Side-chain changes in a helical minibinder against MxaD

An arginine projecting from a β-strand marks the site studied on MxaD, a protein from Betaproteobacteria. Further arginines, a few acidic residues, a tyrosine and a loop proline surround it. All structures and binding effects were computed, and none was measured.

Target sequence: MNPRLHIASRAAACTLLGCLAQAALAHGPTPQKIDEQVEVAAPPAAAWALVGDFTRFATWHPGLAASTADRGNSVGSRRTLTLARGGTLTEELDERLDGEMSMSYRSGRDLDPAVLPVGSYSVRLRVLPAGSGSRIEWRARAYRADSGNEPAEGQDDEAAVTALREFIRPALAAAREQLQPR

Starting binder, 68 residues: MSEEAEERYNEMFQKFEELMEERGNVSEKFQKLYVKYQRNFLFSDEIPEEKLEELLEEMIEAYEELKQ

The predicted pose of the binder on its target:
């Protein structure tokens, strides 16, 4: 019997242990949850006519000076949003379902942290019946701009959440005002 | 508890999304899969762990197919 077999068995165990230790060092940022909504007096079809048009975001978002879209309301359409405070954002339409009064879109690949301190985000916007009116739901999941383990102040999780809340809440409030009966 | 499953799902979805963007014009099949996985990403904290793990396994297979 060859005693070298015992040494080989111990070496293999050490190698496996080293691999496990290396795996423990990997991690990525946790996506942040930004779930906002508003109830409006208008019926669902009217609310959807306003907020469900991917091409006309600036018509109800007071923080936008302009919005344009290269393919209208078709899937794959990219819209460019010009912020009233300066800078631009781009978003791509992933799904739009008139029958469900919902659409999903995502941030453009070249999102500038100086314009919005967010690395990337995905959104689902829905209009649902609520009593005699409607509820507009804006649901986002977002990654902070600085993906490092100790992100810089102003590019951390809190900055991403704050930026997206401040971006969408005025729009939802303005939509509610526009959708009120006279 | 389900935070570990949610974390793995979200990380895989980010990789799937990056590969989709690198490829550009992908088939309708993969665009529909992206939408399915994006919906579950947006609602991942509301999905039972077993369902999230099934979606994760499906997404890994789809990622490897797209990577070819």
């Amino acid at each position: 019997m060859n005693p070298r077999l015992h040494i080989a068995s111990r070496a293999a165990a050490c190698t496996l242990l080293g691999c496990l230790a290396q795996a423990a060092l990997a991690h990525g940022p946790t996506p942040q949850k930004i779930d906002e909504q508003v109830e409006v007096a208008a019926p669902p079809a009217a609310a959807w006519a306003l907020v469900g048009d991917f091409t006309r975001f600036a018509t109800w978002h007071p923080g936008l000076a302009a919005s344009t879209a290269d393919r209208g309301n078709s899937v794959g359409s990219r819209r460019t949003l010009t912020l009233a405070r300066g800078g631009t954002l781009t978003e791509e339409l992933d799904e739009r379902l008139d029958g469900e009064m919902s659409m999903s879109y995502r941030s453009g690949r070249d999102l500038d942290p100086a314009v919005l301190p967010v690395g990337s985000y995905s959104v689902r916007l829905r209009v649902l019946p609520a009593g005699s009116g409607s509820r507009i739901e804006w649901r986002a999941r977002a990654y902070r701009a600085d993906s490092g383990n100790e992100p810089a102040e102003g590019q951390d999780d809190e900055a991403a959440v704050t930026a997206l809340r401040e971006f969408i809440r005025p729009a939802l409030a303005a939509a509610r005002e526009q959708l009120q009966p006279r | 508890m389900s935070e570990e499953a949610e974390e793995r799902y979200n990380e895989m979805f980010q990789k799937f999304e990056e590969l989709m963007e690198e490829r550009g014009n992908v088939s309708e099949k993969f665009q529909k899969l992206y939408v399915k996985y994006q919906r579950n990403f947006l609602f991942s904290d509301e999905i039972p762990e077993e369902k999230l793990e099934e979606l994760l396994e499906e997404m890994i297979e789809a990622y490897e197919e797209l990577k070819q």

That arginine, target Arg106, initially formed salt bridges with Glu17 and Glu21 of the binder's first helix and packed against Tyr34 of its second. Further along the second helix, binder Phe41, Leu42 and Phe43 lay against the target's strands. Each candidate was built from, and compared with, the reference, meaning the best design up to that point.

Asn10Gln + Lys15Glu was a probable impairment of binding. In the first helix, Asn10 had packed against target Pro31, whereas the longer Gln10 found no stable partner. Position 15 made no lasting contact with either charge. The binder adopted a different pose, and the loss could not be assigned to one change.

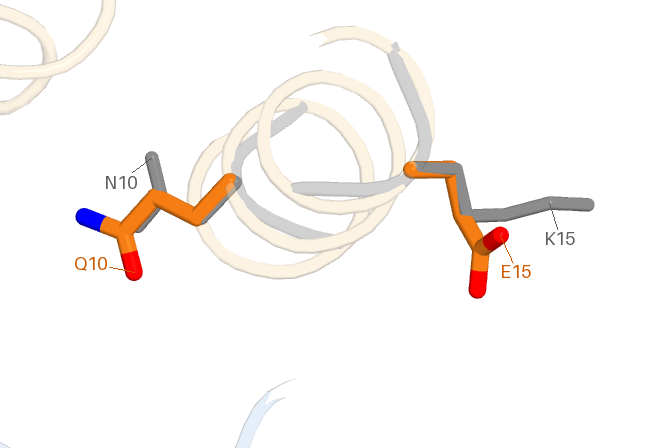
Asn10Gln + Lys15Glu with the old binder overlaid on the new pose, old side chains gray and new ones orange; target residues, blue in close-ups, are too distant to appear. Throughout, dashed lines are the polar contacts of just the one model drawn; the discussion ignores those that don't recur across predictions.

Predicted affinity for the Tyr34Thr + Gln38Asp variant went down. Tyr34 had packed against target Asp94 and Arg106, and Gln38 had hydrogen-bonded to Asp94. The binder moved to another pose, where Thr34 grazed target Ile7 and Asp38 paired with target Arg10. Removing the ring and bringing a carboxylate toward Asp94 could each have disfavored the original site.

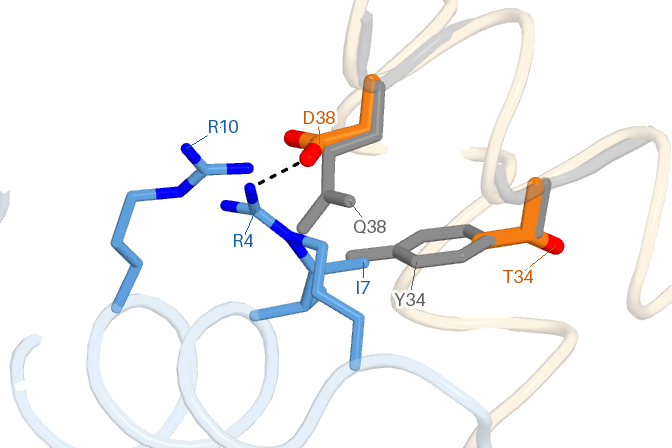
Tyr34Thr + Gln38Asp near target Arg4, Ile7 and Arg10, with the old binder overlaid on the new pose.

Asn10Phe + Gln14Lys was examined next, and modelled binding was enhanced. Phe10 kept the contact with target Pro31, plausibly improving it, since aromatic faces pack well on proline rings. Lys14 only brushed target Tyr143, against which Gln14 had packed. Binder Gln38 gained a hydrogen bond to target Ser104, while binder Glu6 lost its salt bridge to target Lys33. Both changes entered the reference.

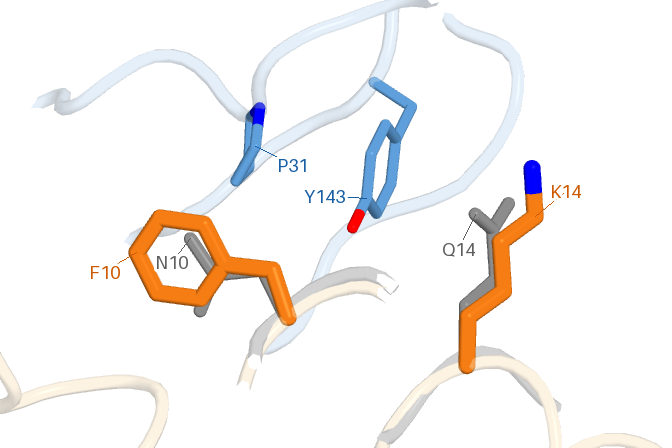
Asn10Phe + Gln14Lys with target Pro31 and Tyr143.

For Phe10Asn + Phe30Tyr, the probable result was a large impairment. The restored Asn10 did not hold the contact with target Pro31, and the pose changed. Position 30, in the second helix, had no persistent target contact with either ring. This supported a role for Phe10, although the added hydroxyl at position 30 may also have mattered.

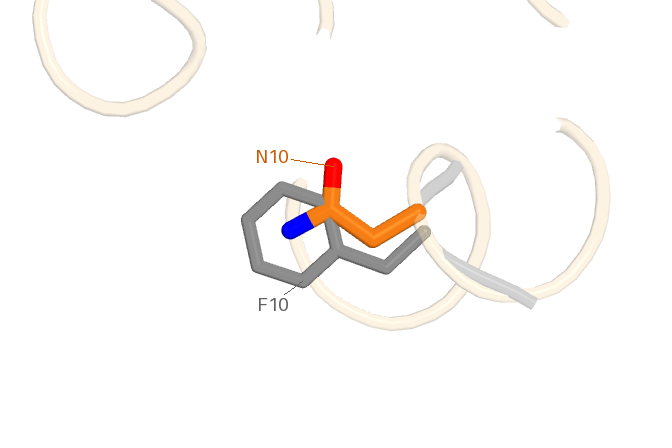
Phe10Asn with the old binder overlaid on the new pose and no target residue close enough to draw.

Predicted affinity fell sharply for Tyr34Ile + Arg39Gln. Tyr34 had both packed on and hydrogen-bonded to target Arg106, and Arg39 had formed salt bridges with target Glu95 and Glu100. In a new pose, Ile34 met target Leu20 and Gln39 hydrogen-bonded to target Ser122. A branched aliphatic side chain apparently could not replace the ring, but the lost charge was an alternative explanation.

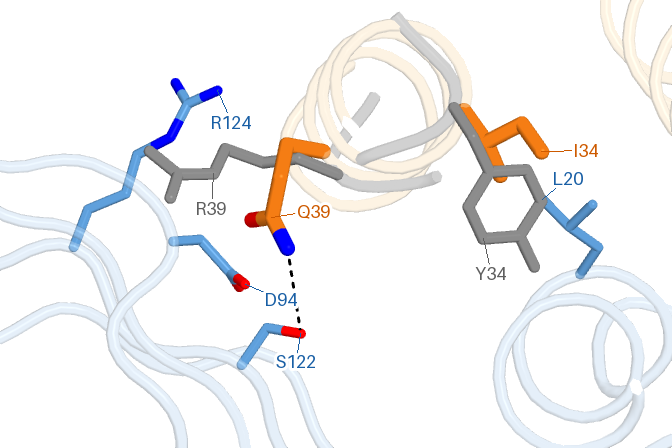
Tyr34Ile + Arg39Gln with target Leu20, Asp94, Ser122 and Arg124, the old binder overlaid on the new pose.

The next candidate, Glu21Asn + Phe43Asp, strengthened modelled binding. Phe43 had rested on target Arg124, Arg126 and Arg139; Asp43 instead formed salt bridges with Arg124 and Arg139, suggesting that this basic patch preferred a carboxylate. Asn21 replaced a salt bridge to target Arg106 with a hydrogen bond and still packed on target Arg109. Binder Glu17 switched from ion pairing to packing with Arg106, Tyr34 lost its hydrogen bond there, and Gln31 gained contact with target Val75. Both changes were carried forward, their separate contributions unresolved.

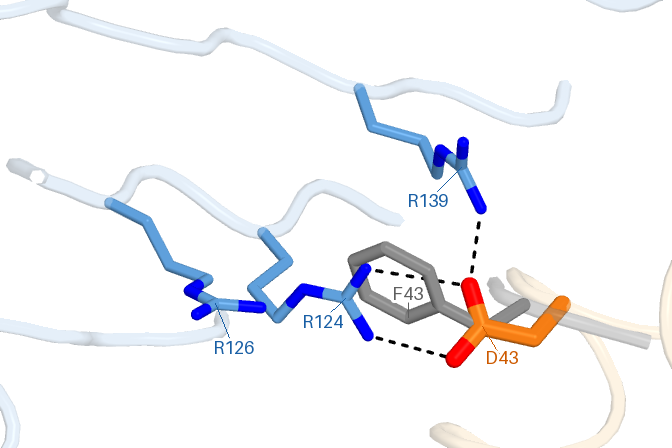
Phe43Asp with target Arg124, Arg126 and Arg139.

Val35Ala + Pro48Ser probably left binding about the same. Val35 had packed on target Asp94 and Glu95, and the smaller alanine retained only Glu95. Loop position 48 stayed off the interface. Binder Gln38 traded its hydrogen bond to target Ser104 for one to the backbone of target Tyr105. Bulk at position 35 seemed dispensable, and the reference was kept.

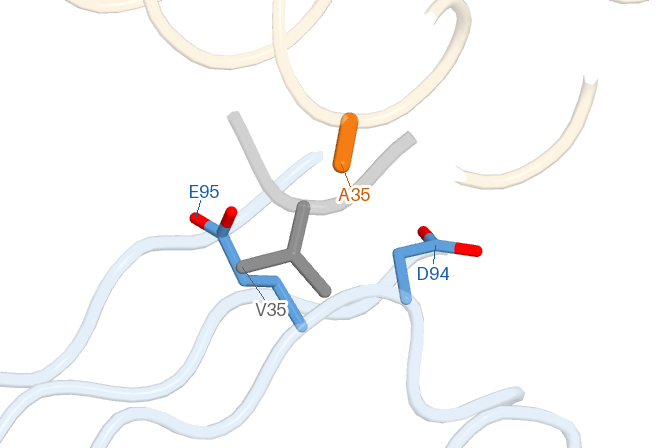
Val35Ala with target Asp94 and Glu95.

The Glu17Gln + Tyr34His variant had lower predicted affinity. Gln17 still packed on target Arg106 and added a hydrogen bond to target Ser122, while His34 kept tyrosine's partners, target Asp94 and Arg106. However, binder Gln31 lost its contacts with target Val75 and the Asp94 backbone, and Gln38 moved its hydrogen bond from target Ser104 to Ser122. The smaller ring may have seated the helix less well, or removing a negative charge near Arg106 may have been costly.

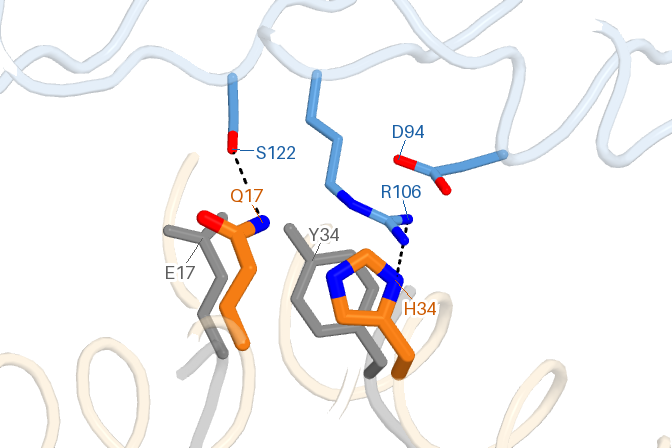
Glu17Gln + Tyr34His with target Asp94, Arg106 and Ser122.

When Glu11Arg + Arg39Ser was examined, computed binding was essentially unaffected. Glu11 had only skimmed target Ala26 and Gly28, and Arg11 made no stable contact. Ser39 gave up the salt bridge to target Glu95 and lay just within reach of target Arg124. That bridge therefore appeared expendable, pointing to position 34 as the likelier cause of the Tyr34Ile + Arg39Gln result. Neither change was retained.

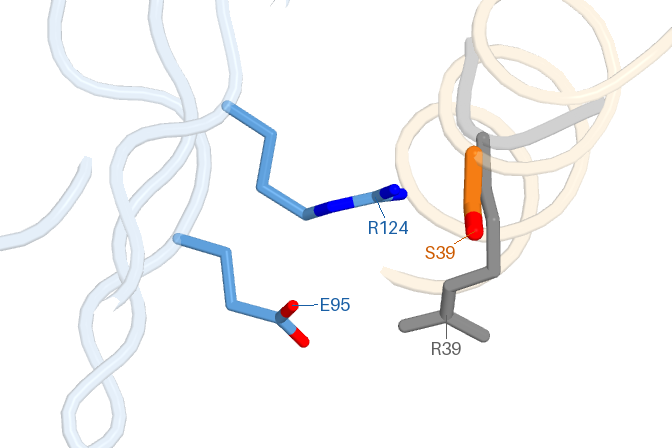
Arg39Ser with target Glu95 and Arg124.

Asn25Glu + Glu53Lys probably impaired binding. Neither position, one in a loop and one in the third helix, held a target contact before or after. Binder Gln38 lost its bond to target Ser104, and Arg39 paired with target Glu100 while approaching the like charge of target Arg124. These indirect shifts did not clearly explain the decline.

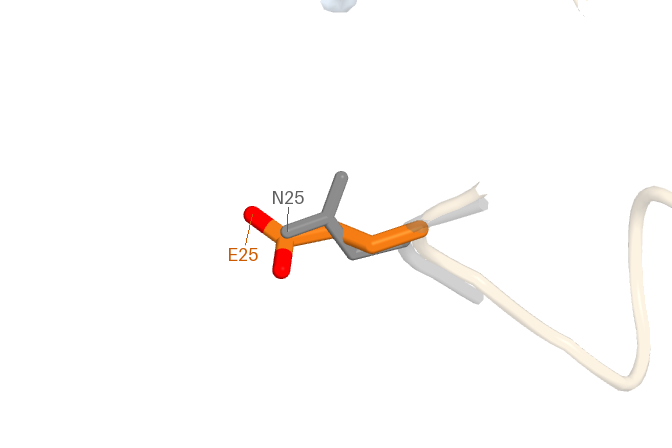
Asn25Glu, with no target residue near enough to be shown.

Predicted affinity dropped with Met20Val + Tyr34His. Val20 made glancing contact with target Arg106, where Met20 had had no steady partner. His34 packed on Arg106 but no longer on target Asp94. Binder Gln31 again let go of target Val75 and the Asp94 backbone, and the bond from Gln38 to target Ser104 disappeared. The repetition suggested that tyrosine helped position these neighbors.

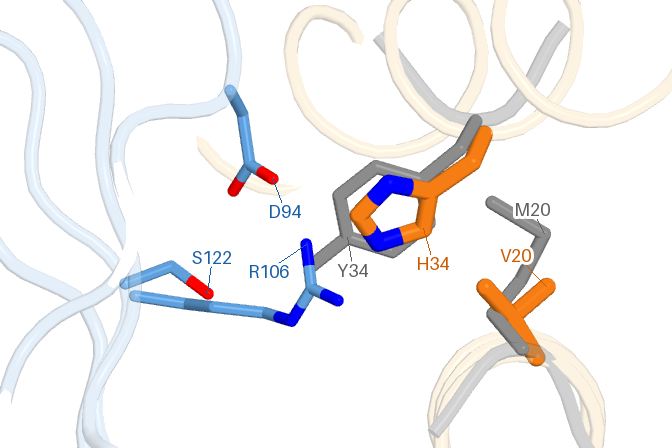
Met20Val + Tyr34His with target Asp94, Arg106 and Ser122.

In the candidate carrying Lys15Ala + Tyr34His, modelled binding was greatly diminished. The pose shifted, and Ala15 brushed target Leu25, whereas Lys15 had made no lasting contact. His34 hydrogen-bonded to target Arg106 in place of tyrosine's packing, and binder Gln31 lost its contacts. New salt bridges, from binder Glu6 to target Lys33 and from Glu17 to Arg106, evidently did not compensate.

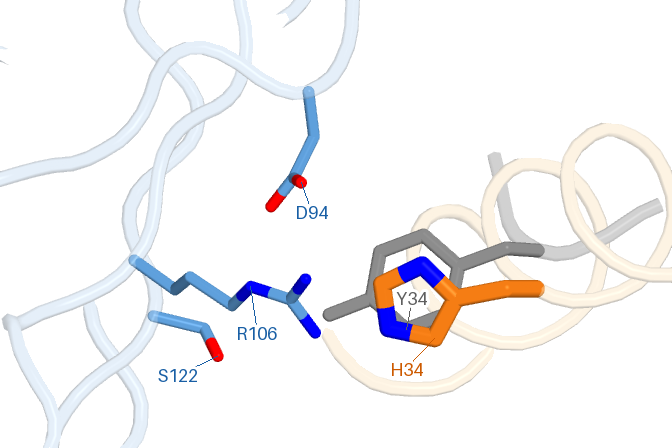
Tyr34His with target Asp94, Arg106 and Ser122.

Asn25Glu + Tyr34His gave a probable large impairment. Glu25 remained away from the target, while His34 left target Asp94 and Arg106 to hydrogen-bond with Ser122. In the shifted pose, binder Phe10 gained packing on target Tyr143, but Glu17 lost its packing on Arg106 and Asn21 its hydrogen bond. Both changes had appeared in earlier unfavorable pairs, so both may have contributed.

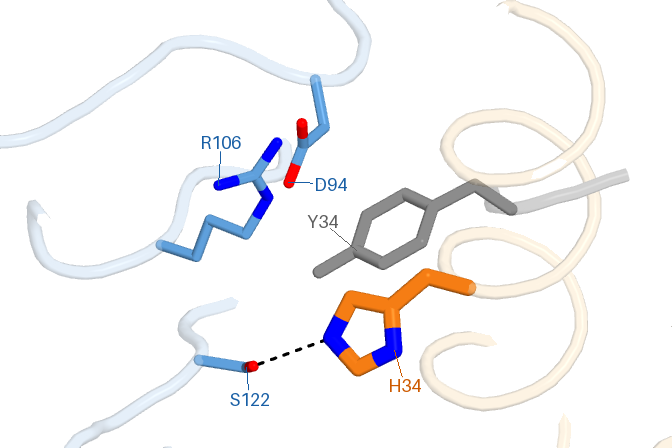
Tyr34His, in the candidate also carrying Asn25Glu, with target Asp94, Arg106 and Ser122.

Predicted affinity for the Asn21Asp + Tyr34Lys variant was far lower. Asp21 turned the hydrogen bond to target Arg106 into a salt bridge and kept its packing on target Arg109. Lys34 paired with target Asp94 but placed a positive charge beside Arg106, and binder Gln31 again lost its contacts. Repulsion and lost ring packing probably outweighed the new ion pairs, especially as an acid at position 21 had been compatible with the starting pose.

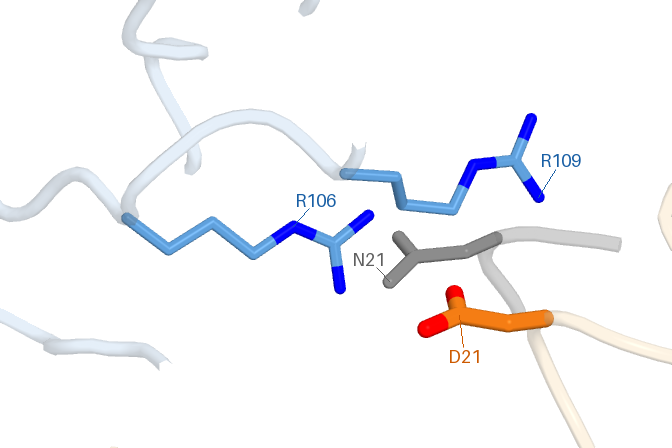
Asn21Asp with target Arg106 and Arg109.

With Glu4Trp + Leu42Ala, computed binding was much weaker. Position 4 made no stable target contact in either form. Leu42 had packed across target Ser122, Val123, Arg139, Ala140 and Arg141. Ala42 kept backbone hydrogen bonding but packed only on target Arg124, and binder Phe41 lost contact with Ser122. Removal of the leucine's nonpolar bulk was the likeliest cause.

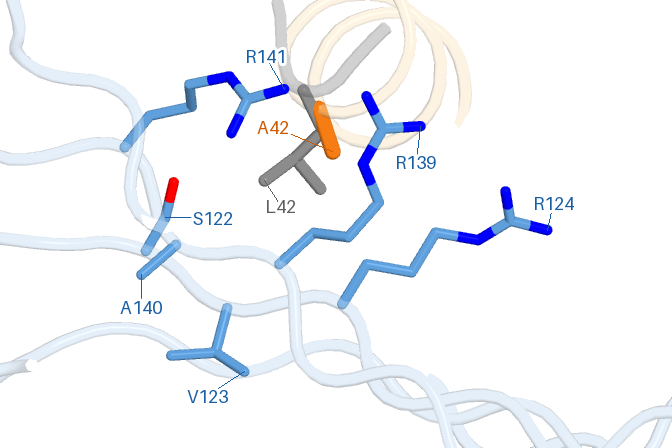
Leu42Ala with target Ser122, Val123, Arg124, Arg139, Ala140 and Arg141.

The best design overall carried Asn10Phe + Gln14Lys + Glu21Asn + Phe43Asp. Its predicted binding was far better than that of the starting binder, and its interface was modelled with confidence.

Final sequence: MSEEAEERYFEMFKKFEELMNERGNVSEKFQKLYVKYQRNFLDSDEIPEEKLEELLEEMIEAYEELKQ

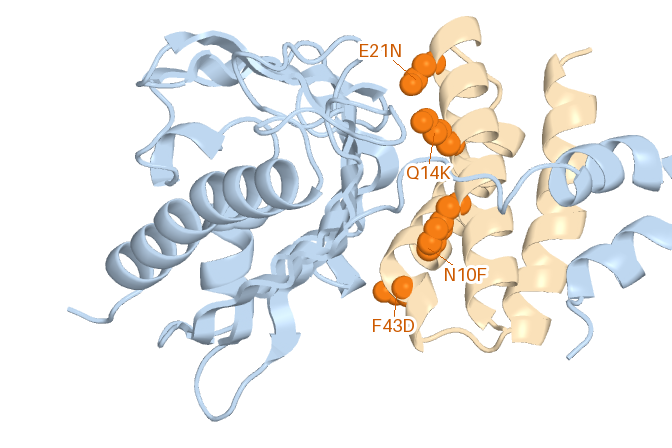
The final complex, with the target pale blue, the binder pale orange and side chains that differ from the start as orange spheres.

The predictions favored an interface carried mainly by the binder's second helix: tyrosine at position 34 against target Asp94 and Arg106, a bulky nonpolar residue such as leucine at 42 across the strands, and aspartate at 43 facing target Arg124 and Arg139. In the first helix, they favored phenylalanine at 10 over target Pro31 and accepted neutral asparagine at 21 beside Arg106. All changes came in pairs, so these assignments remained inferences.

Supporting contacts came from binder Gln31 and Gln38, which hydrogen-bonded to target Asp94, and from Glu17 against Arg106. Binder Phe41 lay among target Pro31, Ser122, Arg141 and Tyr143, while Asp45 and Glu46 paired with target Lys33 and Arg139; these binder residues from Phe41 onward were never varied. Binder positions 35 and 39 tolerated smaller side chains. The predictions argued against shrinking Leu42, placing an amide at position 10, or replacing Tyr34 with histidine, threonine, isoleucine or lysine, even where new salt bridges resulted.